User: What surface does this antibody Fv cover on the CUB domain of human enteropeptidase?

Target: CGGPFELWEPNTTFSSTNFPNSYPNLAFCVWILNAQKGKNIQLHFQEFDLENINDVVEIRDGEEADSLLLAVYTGPGPVKDVFSTTNRMTVLLITNDVLARGGFKANFTTG

Starting Fv: VH: QVQLVQSGAEVKKPGASVKVSCKAFGYTFTRTYIHWVRQAPGQGLEWVGWIFPFDGNTRYAQKFQGRVTMTRDTSISTAYMELSRLRSDDTAVYYCARARGFTGSRLGSWGQGTMVTVSS VL: DIQMTQSPSSVSASVGDRVTIACQASQYFNNKFNWYQQRPGKAPQLLIYKVSNLQSGVPSRFSGSGSGTDFTLTINSLQPEDFATYYCQQDDDGPLTFGGGTKLEIK

In silico complex, binder last:
């Protein structure tokens, strides 16, 4: 995927690899969203279309591998916004070895 | 609670191979890197390599390239390090350690260590 | 590879003392720099990450600082459990390197 990607600017749009074309199979892609200390992160998916069950987007409250799991999204969208309780949020795209869809396009704001 | 449990101590002759296991508990095994670090008696820490359990990709320190193989079995959340053509200077405690972040090498959880003794 | 040089290699100190341990990188790198504590007979434990952030559960008497190529670990008011060996480590992608260690002994 060319990551992990660290994003600092609020209202930055980011997308799955190859969007709007199909994301790669057998992928482990990482986006770390950063806010100023004391601020939270709101994640919004503008577009979301994953292969059901086997391909997921995991969203975690922090930058650690064992940070609290906030959501696991799969299948076609739309999906709900996700809110962090910390100034870091991690978005993971984890895909199996078959069947891909168009992926996702997202942005985040800070507050 | 994150825990890494390693296999027991080994005594080997020069020229043999050793395979050390590291079983992971308390987190999703495929989400972060497992590193192997060794420590000869009275010496400092020496990085051996890492494996990424999601896809099995590895990277080895140049010193060990060609003699070390790292593997994993995701069905039992276990990583392995095999070191071949052992020499007396391979005598060390071998640790597995889990990276805390999705990136980098902050080794936040360590196994108890496995003593490998190579003696003629 | 980035080599890490720690100094001193050993230090003797008393309970209550302030101790500073230095680590120097062979070339400039980013702030992915960590400290580990290793008590006798135990595995190392992460103490400080990203130069100055304390790992959860680490007492506030520990602090880290530095930038560029020069980094320090400071222990204020040493406690009996702080007598251990301390290692610095660069946290770059690929090959990791550790410093040679600093053994902190009771005086």
């Amino acid at each position: 995927c060319g990551g992990p990607f660290e994003l600092w600017e609020p209202n930055t749009t980011f997308s799955s690899t190859n969007f709007p074309n199909s994301y790669p199979n057998l992928a482990f892609c990482v986006w770390i969203l950063n806010a100023q200390k004391g601020k939270n992160i709101q994640l919004h998916f503008q577009e979301f279309d994953l292969e059901n069950i086997n391909d997921v987007v995991e969203i975690r409250d922090g930058e650690e591998a064992d940070s609290l799991l906030l959501a696991v999204y799969t299948g076609p969208g739309p999906v709900k916004d996700v809110f962090s309780t910390t100034n870091r949020m991690t978005v993971l795209l984890i895909t199996n070895d078959v069947l891909a869809r168009g992926g996702f396009k997202a942005n985040f704001t800070t507050g | 609670q994150v825990q890494l449990v390693q296999s027991g101590a080994e005594v080997k002759k020069p020229g043999a191979s050793v395979k050390v296991s590291c079983k992971a508990f308390g987190y999703t095994f495929t989400r972060t890197y497992i590193h192997w670090v060794r420590q000869a008696p009275g010496q400092g820490l020496e990085w051996v390599g890492w494996i990424f359990p999601f896809d099995g990709n590895t990277r080895y320190a140049q010193k060990f390239q060609g003699r070390v193989t790292m593997t994993r079995d995701t069905s039992i959340s276990t990583a392995y390090m095999e070191l071949s053509r052992l020499r007396s200077d391979d005598t060390a405690v071998y640790y597995c350690a889990r990276a805390r972040g999705f990136t980098g090498s902050r080794l936040g959880s360590w196994g108890q260590g496995t003593m490998v003794t190579v003696s003629s | 590879d980035i080599q890490m040089t720690q100094s001193p290699s050993s230090v003797s100190a008393s309970v209550g003392d302030r101790v500073t341990i230095a680590c120097q990188a062979s070339q400039y790198f980013n702030n992915k720099f960590n400290w580990y504590q290793q008590r006798p007979g135990k595995a190392p434990q992460l103490l400080i990450y990203k130069v100055s952030n304390l790992q959860s559960g680490v007492p506030s008497r520990f602090s880290g600082s530095g930038s560029g190529t020069d980094f320090t670990l400071t222990i204020n008011s040493l406690q009996p459990e702080d007598f251990a060996t301390y290692y610095c480590q660069q946290d770059d992608d690929g090959p990791l390197t550790f410093g040679g260690g600093t053994k902190l002994e009771i005086k």

Expert: It covers a hydrophobic patch of strands, including Phe28, Val30, Leu92 and Ile94, and an acidic loop from Glu63 to Asp66. Antibody residues are marked HC or LC for heavy or light chain, unmarked residues are the target's, and numbering is sequential along each chain. All structures and binding effects here are computed estimates, not measurements.

User: Which way does binding move with alanine in place of HC Phe102 and arginine in place of LC Lys50?

Expert: Downward: predicted binding deteriorates. HC Phe102 lies between strands and loop, touching Phe28, Val30, Leu92 and Glu63 through Ala65. Alanine manages only Ile32 and a backbone hydrogen bond to Glu63. LC Arg50 keeps the salt bridge to Glu63, so the missing ring is the likelier cause, though neither mutation is isolated.

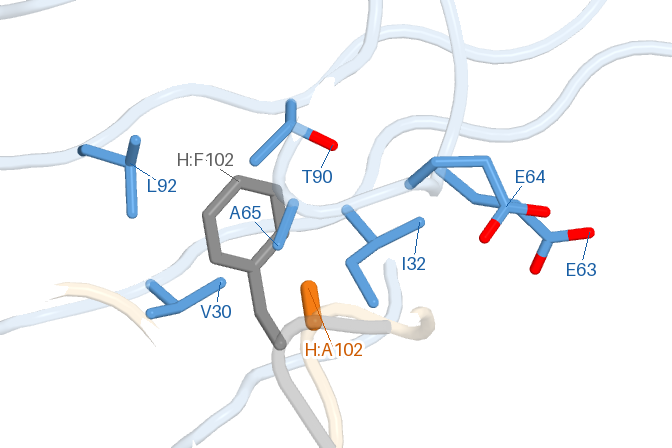
Alanine (orange) in place of HC Phe102 (gray), with the target's Val30, Ile32 and Leu92 in blue. These views use one predicted model apiece and draw its polar contacts as dashes; the discussion ignores those that don't recur across predictions.

User: Does histidine in place of HC Phe102 strengthen binding?

Expert: No, it is predicted to weaken it. Histidine hydrogen-bonds to the Glu63 backbone but leaves Phe28, Thr90 and Leu92, and HC Arg100 loses its salt bridge to Glu64. A smaller, polar ring probably suits this hydrophobic surface less well.

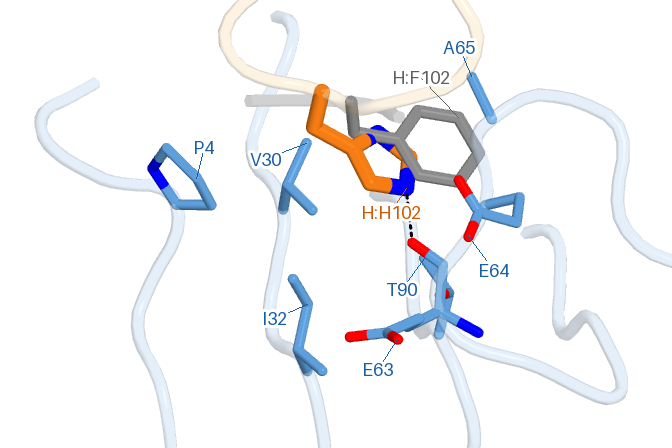
Histidine in place of HC Phe102, near Val30, Ile32 and Glu63.

User: For tighter binding, is it worth synthesizing isoleucine in place of LC Phe29 with threonine in place of LC Pro95?

Expert: Probably not; modelled binding looks unchanged. Neither position touches the target consistently, before or after. The starting Fv remains the working design.

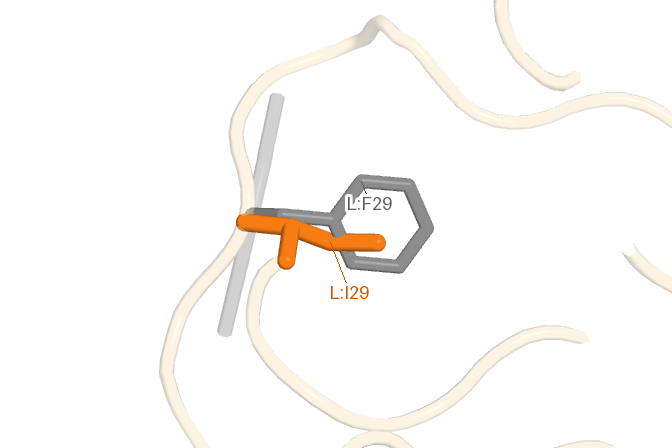
Isoleucine in place of LC Phe29, with no target residue near enough to show.

User: Is tyrosine in place of HC Arg31 a help, a hindrance or neither?

Expert: A predicted help, and this becomes the working design. Arginine rests on Phe28 and Ile94 and pairs with Glu58, but sits near the positive Arg60. Tyrosine keeps that packing, adds Leu92 and hydrogen-bonds to Glu58. Engaging Glu58 without repelling Arg60 may contribute.

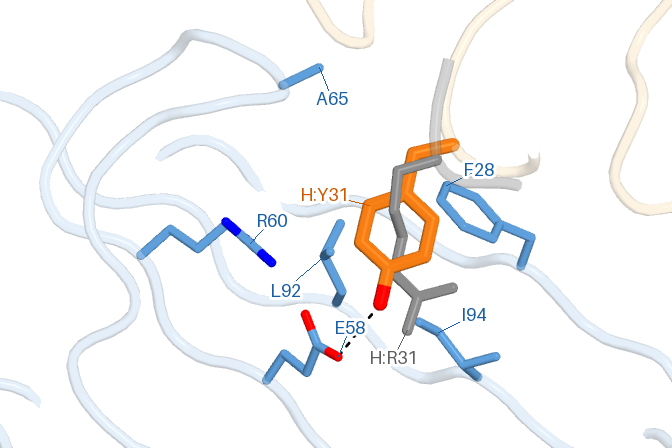
Tyrosine in place of HC Arg31, among Phe28, Glu58 and Arg60.

User: Would I regret ordering tyrosine in place of HC Arg106 with isoleucine in place of LC Phe29?

Expert: No, computed binding improves, and both join the working design. HC Tyr106 trades a salt bridge with Glu64 for a hydrogen bond and packing. HC Phe102 picks up Arg60 and a backbone hydrogen bond to Glu63. LC position 29 still makes no lasting contact, which points to the tyrosine without isolating it.

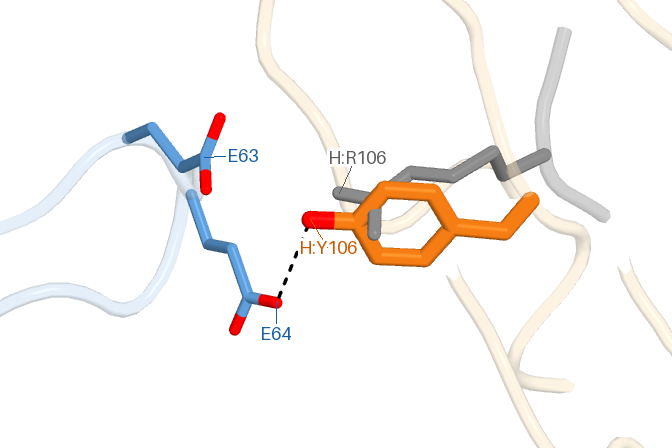
Tyrosine in place of HC Arg106, beside Glu63 and Glu64.

User: In which direction does lysine in place of HC Tyr31 shift binding?

Expert: Neither way, by prediction, so tyrosine stays. Lysine keeps Phe28 and forms a salt bridge with Glu58, perhaps offsetting its nearness to Arg60 and the loss of Leu92 and Ile94.

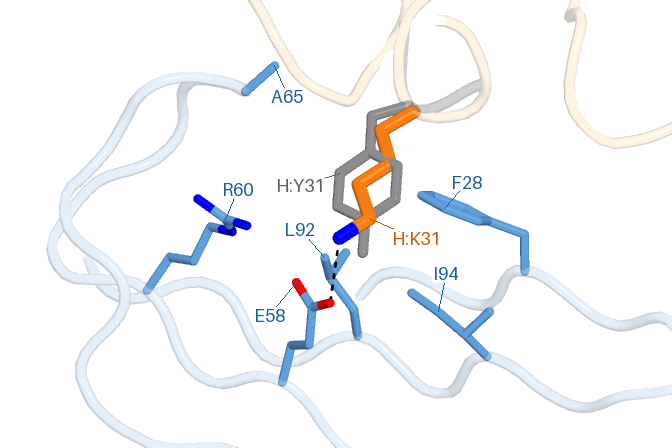
Lysine in place of HC Tyr31, near Phe28, Glu58 and Arg60.

User: Should tyrosine in place of HC Phe102 strengthen binding?

Expert: No, the prediction is comparable, and phenylalanine stays. Tyrosine preserves most of the ring's packing, losing Arg60 while hydrogen-bonding to the Ala65 backbone. The site seems to accommodate the hydroxyl without rewarding it.

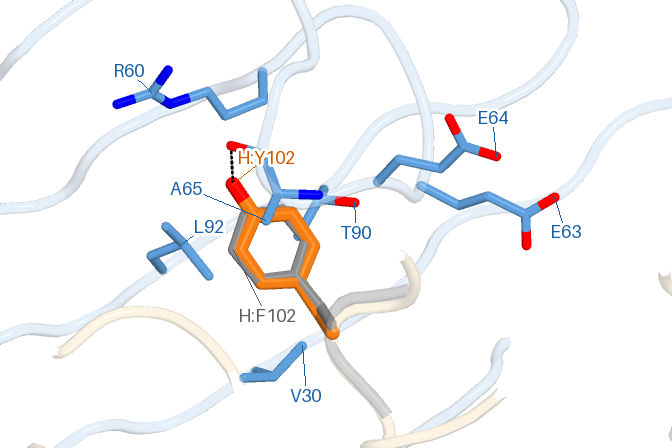
Tyrosine in place of HC Phe102, among Arg60, Ala65 and Leu92.

User: Is methionine in place of HC Thr103 worth making?

Expert: No, it is expected to bind worse. Threonine touches Pro4, while methionine also reaches Gly3, Phe28 and Val30. However, HC Phe102 loses Arg60 and its backbone bond to Glu63, and HC Tyr106 stops packing against Glu64. The longer side chain may unsettle its neighbours.

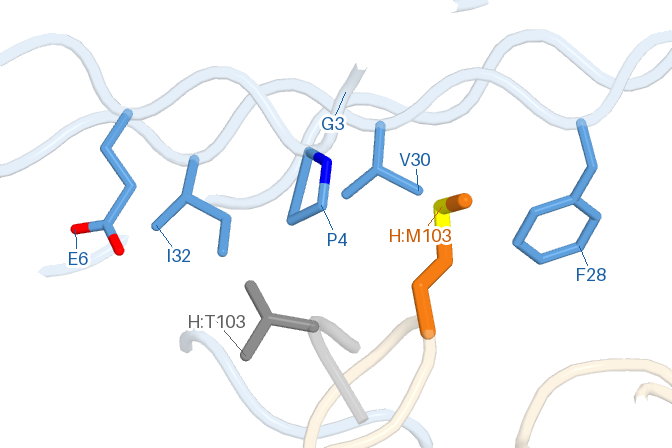
Methionine in place of HC Thr103, near Pro4, Phe28 and Val30.

User: Does methionine in place of HC Thr32 help or hinder?

Expert: Neither, as modelled, so threonine stays. Both side chains rest on Ala65. A new hydrogen bond from LC Tyr49 to Glu64 may balance the lost salt bridge between HC Arg98 and Asp66.

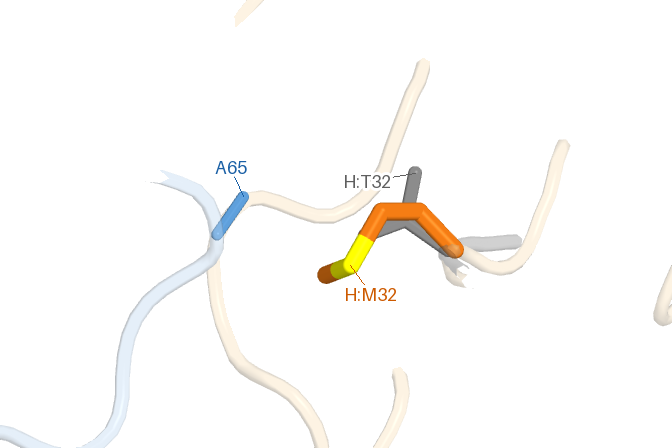
Methionine in place of HC Thr32, beside Ala65.

User: Would I regret tyrosine in place of HC Phe52 with asparagine in place of HC Gly101?

Expert: Probably; predicted binding gets worse. HC Tyr52 still meets Phe28, and HC Asn101 presses on Glu64, which glycine only grazes. But HC Tyr31 loses packing with Glu58, HC Phe54 loses Ile94, and HC Thr103 moves from Pro4 to Glu6. Neither mutation can be blamed individually.

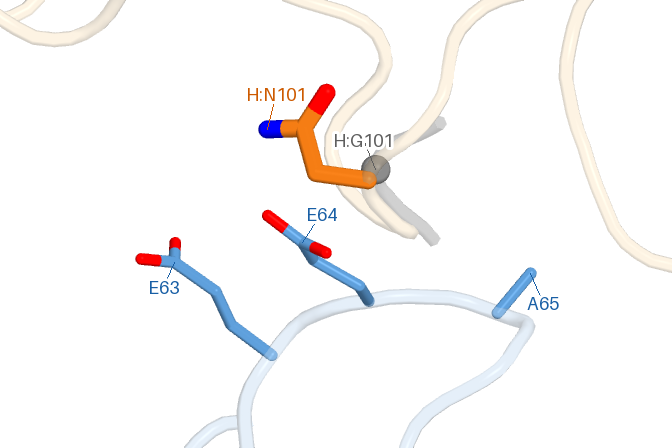
Asparagine in place of HC Gly101, beside Glu63, Glu64 and Ala65.

User: Which way does serine in place of HC Gly101 move binding?

Expert: Slightly upward in the prediction, so it enters the working design. Like glycine, serine only brushes Glu63 and Glu64, and the contacts do not explain the gain.

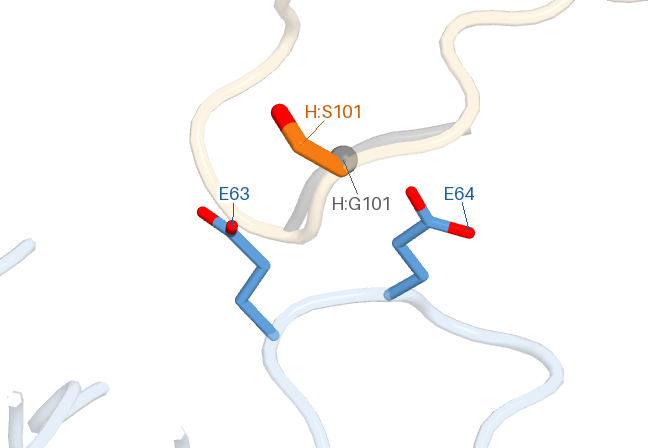
Serine in place of HC Gly101, beside Glu63 and Glu64.

User: Is binding stronger with alanine in place of HC Phe54 and asparagine in place of HC Tyr106?

Expert: No, it is predicted to be far weaker. HC Phe54 covers Leu26, Ala27, Phe28 and Ile94, whereas alanine reaches only Phe28. HC Asn106 lets go of Glu64, and HC Arg98 loses Asp66. Removing both rings probably loosens the hold on strands and loop, in unknown shares.

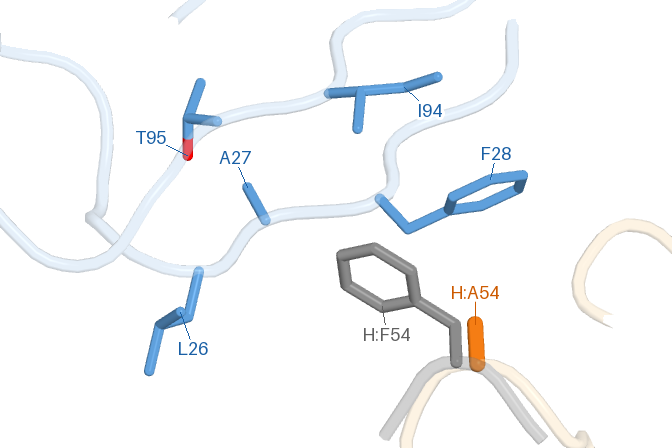
Alanine in place of HC Phe54, near Leu26, Ala27, Phe28 and Ile94.

User: Is histidine in place of LC Lys50 worth synthesizing?

Expert: Probably not; computed binding is similar, so lysine stays. Histidine gives up the Glu63 salt bridge, but avoiding a like charge near Arg88 may compensate, as may a new hydrogen bond from HC Tyr106 to Glu63.

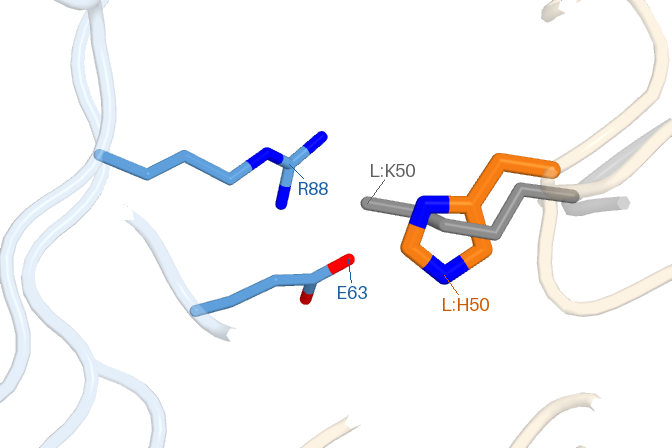
Histidine in place of LC Lys50, near Glu63 and Arg88.

User: What is your verdict on tryptophan in place of HC Tyr31?

Expert: A predicted hindrance. Tryptophan keeps tyrosine's packing and reaches Leu92, but loses the Glu58 hydrogen bond. Its bulk may also explain why HC Thr32 leaves Ala65 and HC Phe54 leaves Ile94.

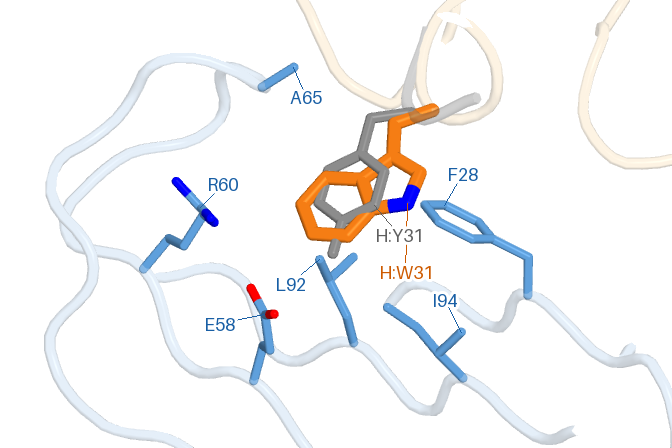
Tryptophan in place of HC Tyr31, among Glu58, Leu92 and Ile94.

User: With HC Ser101 now present, would I regret lysine in place of HC Tyr31?

Expert: Probably; here modelled binding gets worse. Lysine again pairs with Glu58, sits near Arg60 and loses Ile94. This time HC Phe102 also loses packing with Glu63, so the cost may depend on the surrounding design.

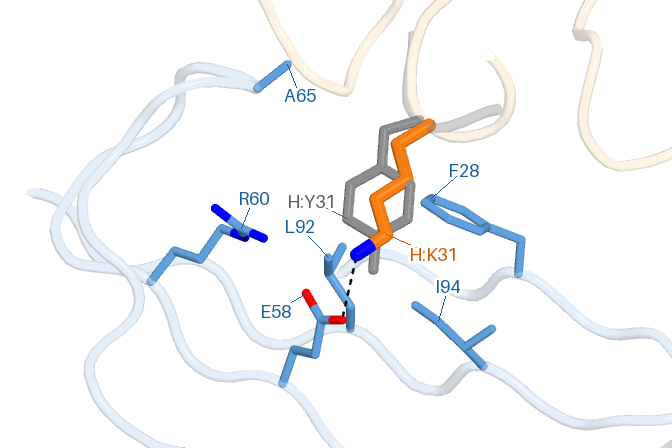
Lysine in place of HC Tyr31, near Glu58, Arg60 and Ile94.

User: Which design is best overall?

Expert: The one carrying HC Tyr31, HC Ser101, HC Tyr106 and LC Ile29. It is predicted to bind far better than the start, with a confidently modelled interface.

Final Fv: VH: QVQLVQSGAEVKKPGASVKVSCKAFGYTFTYTYIHWVRQAPGQGLEWVGWIFPFDGNTRYAQKFQGRVTMTRDTSISTAYMELSRLRSDDTAVYYCARARSFTGSYLGSWGQGTMVTVSS VL: DIQMTQSPSSVSASVGDRVTIACQASQYINNKFNWYQQRPGKAPQLLIYKVSNLQSGVPSRFSGSGSGTDFTLTINSLQPEDFATYYCQQDDDGPLTFGGGTKLEIK

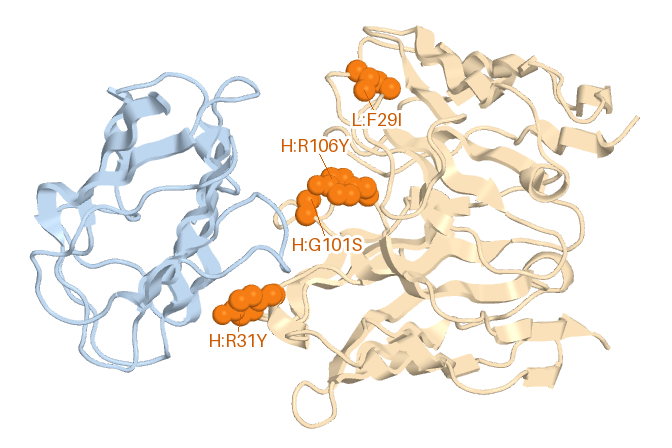
The final complex, with the target pale blue, the antibody pale orange and mutated side chains as orange spheres.

User: What does this target want from a binder?

Expert: The predictions favor aromatic rings over the hydrophobic strands: phenylalanine or tyrosine at HC 102, and probably HC Phe54. They favor tyrosines that both pack and hydrogen-bond, at HC 31 against Glu58 and probably HC 106 against Glu64. HC Arg98 and HC Arg100 pair with the acidic loop, and serine is slightly preferred at HC 101. The predictions disfavor histidine and probably alanine at HC 102, methionine at HC 103, and tryptophan or, less consistently, a positive charge at HC 31.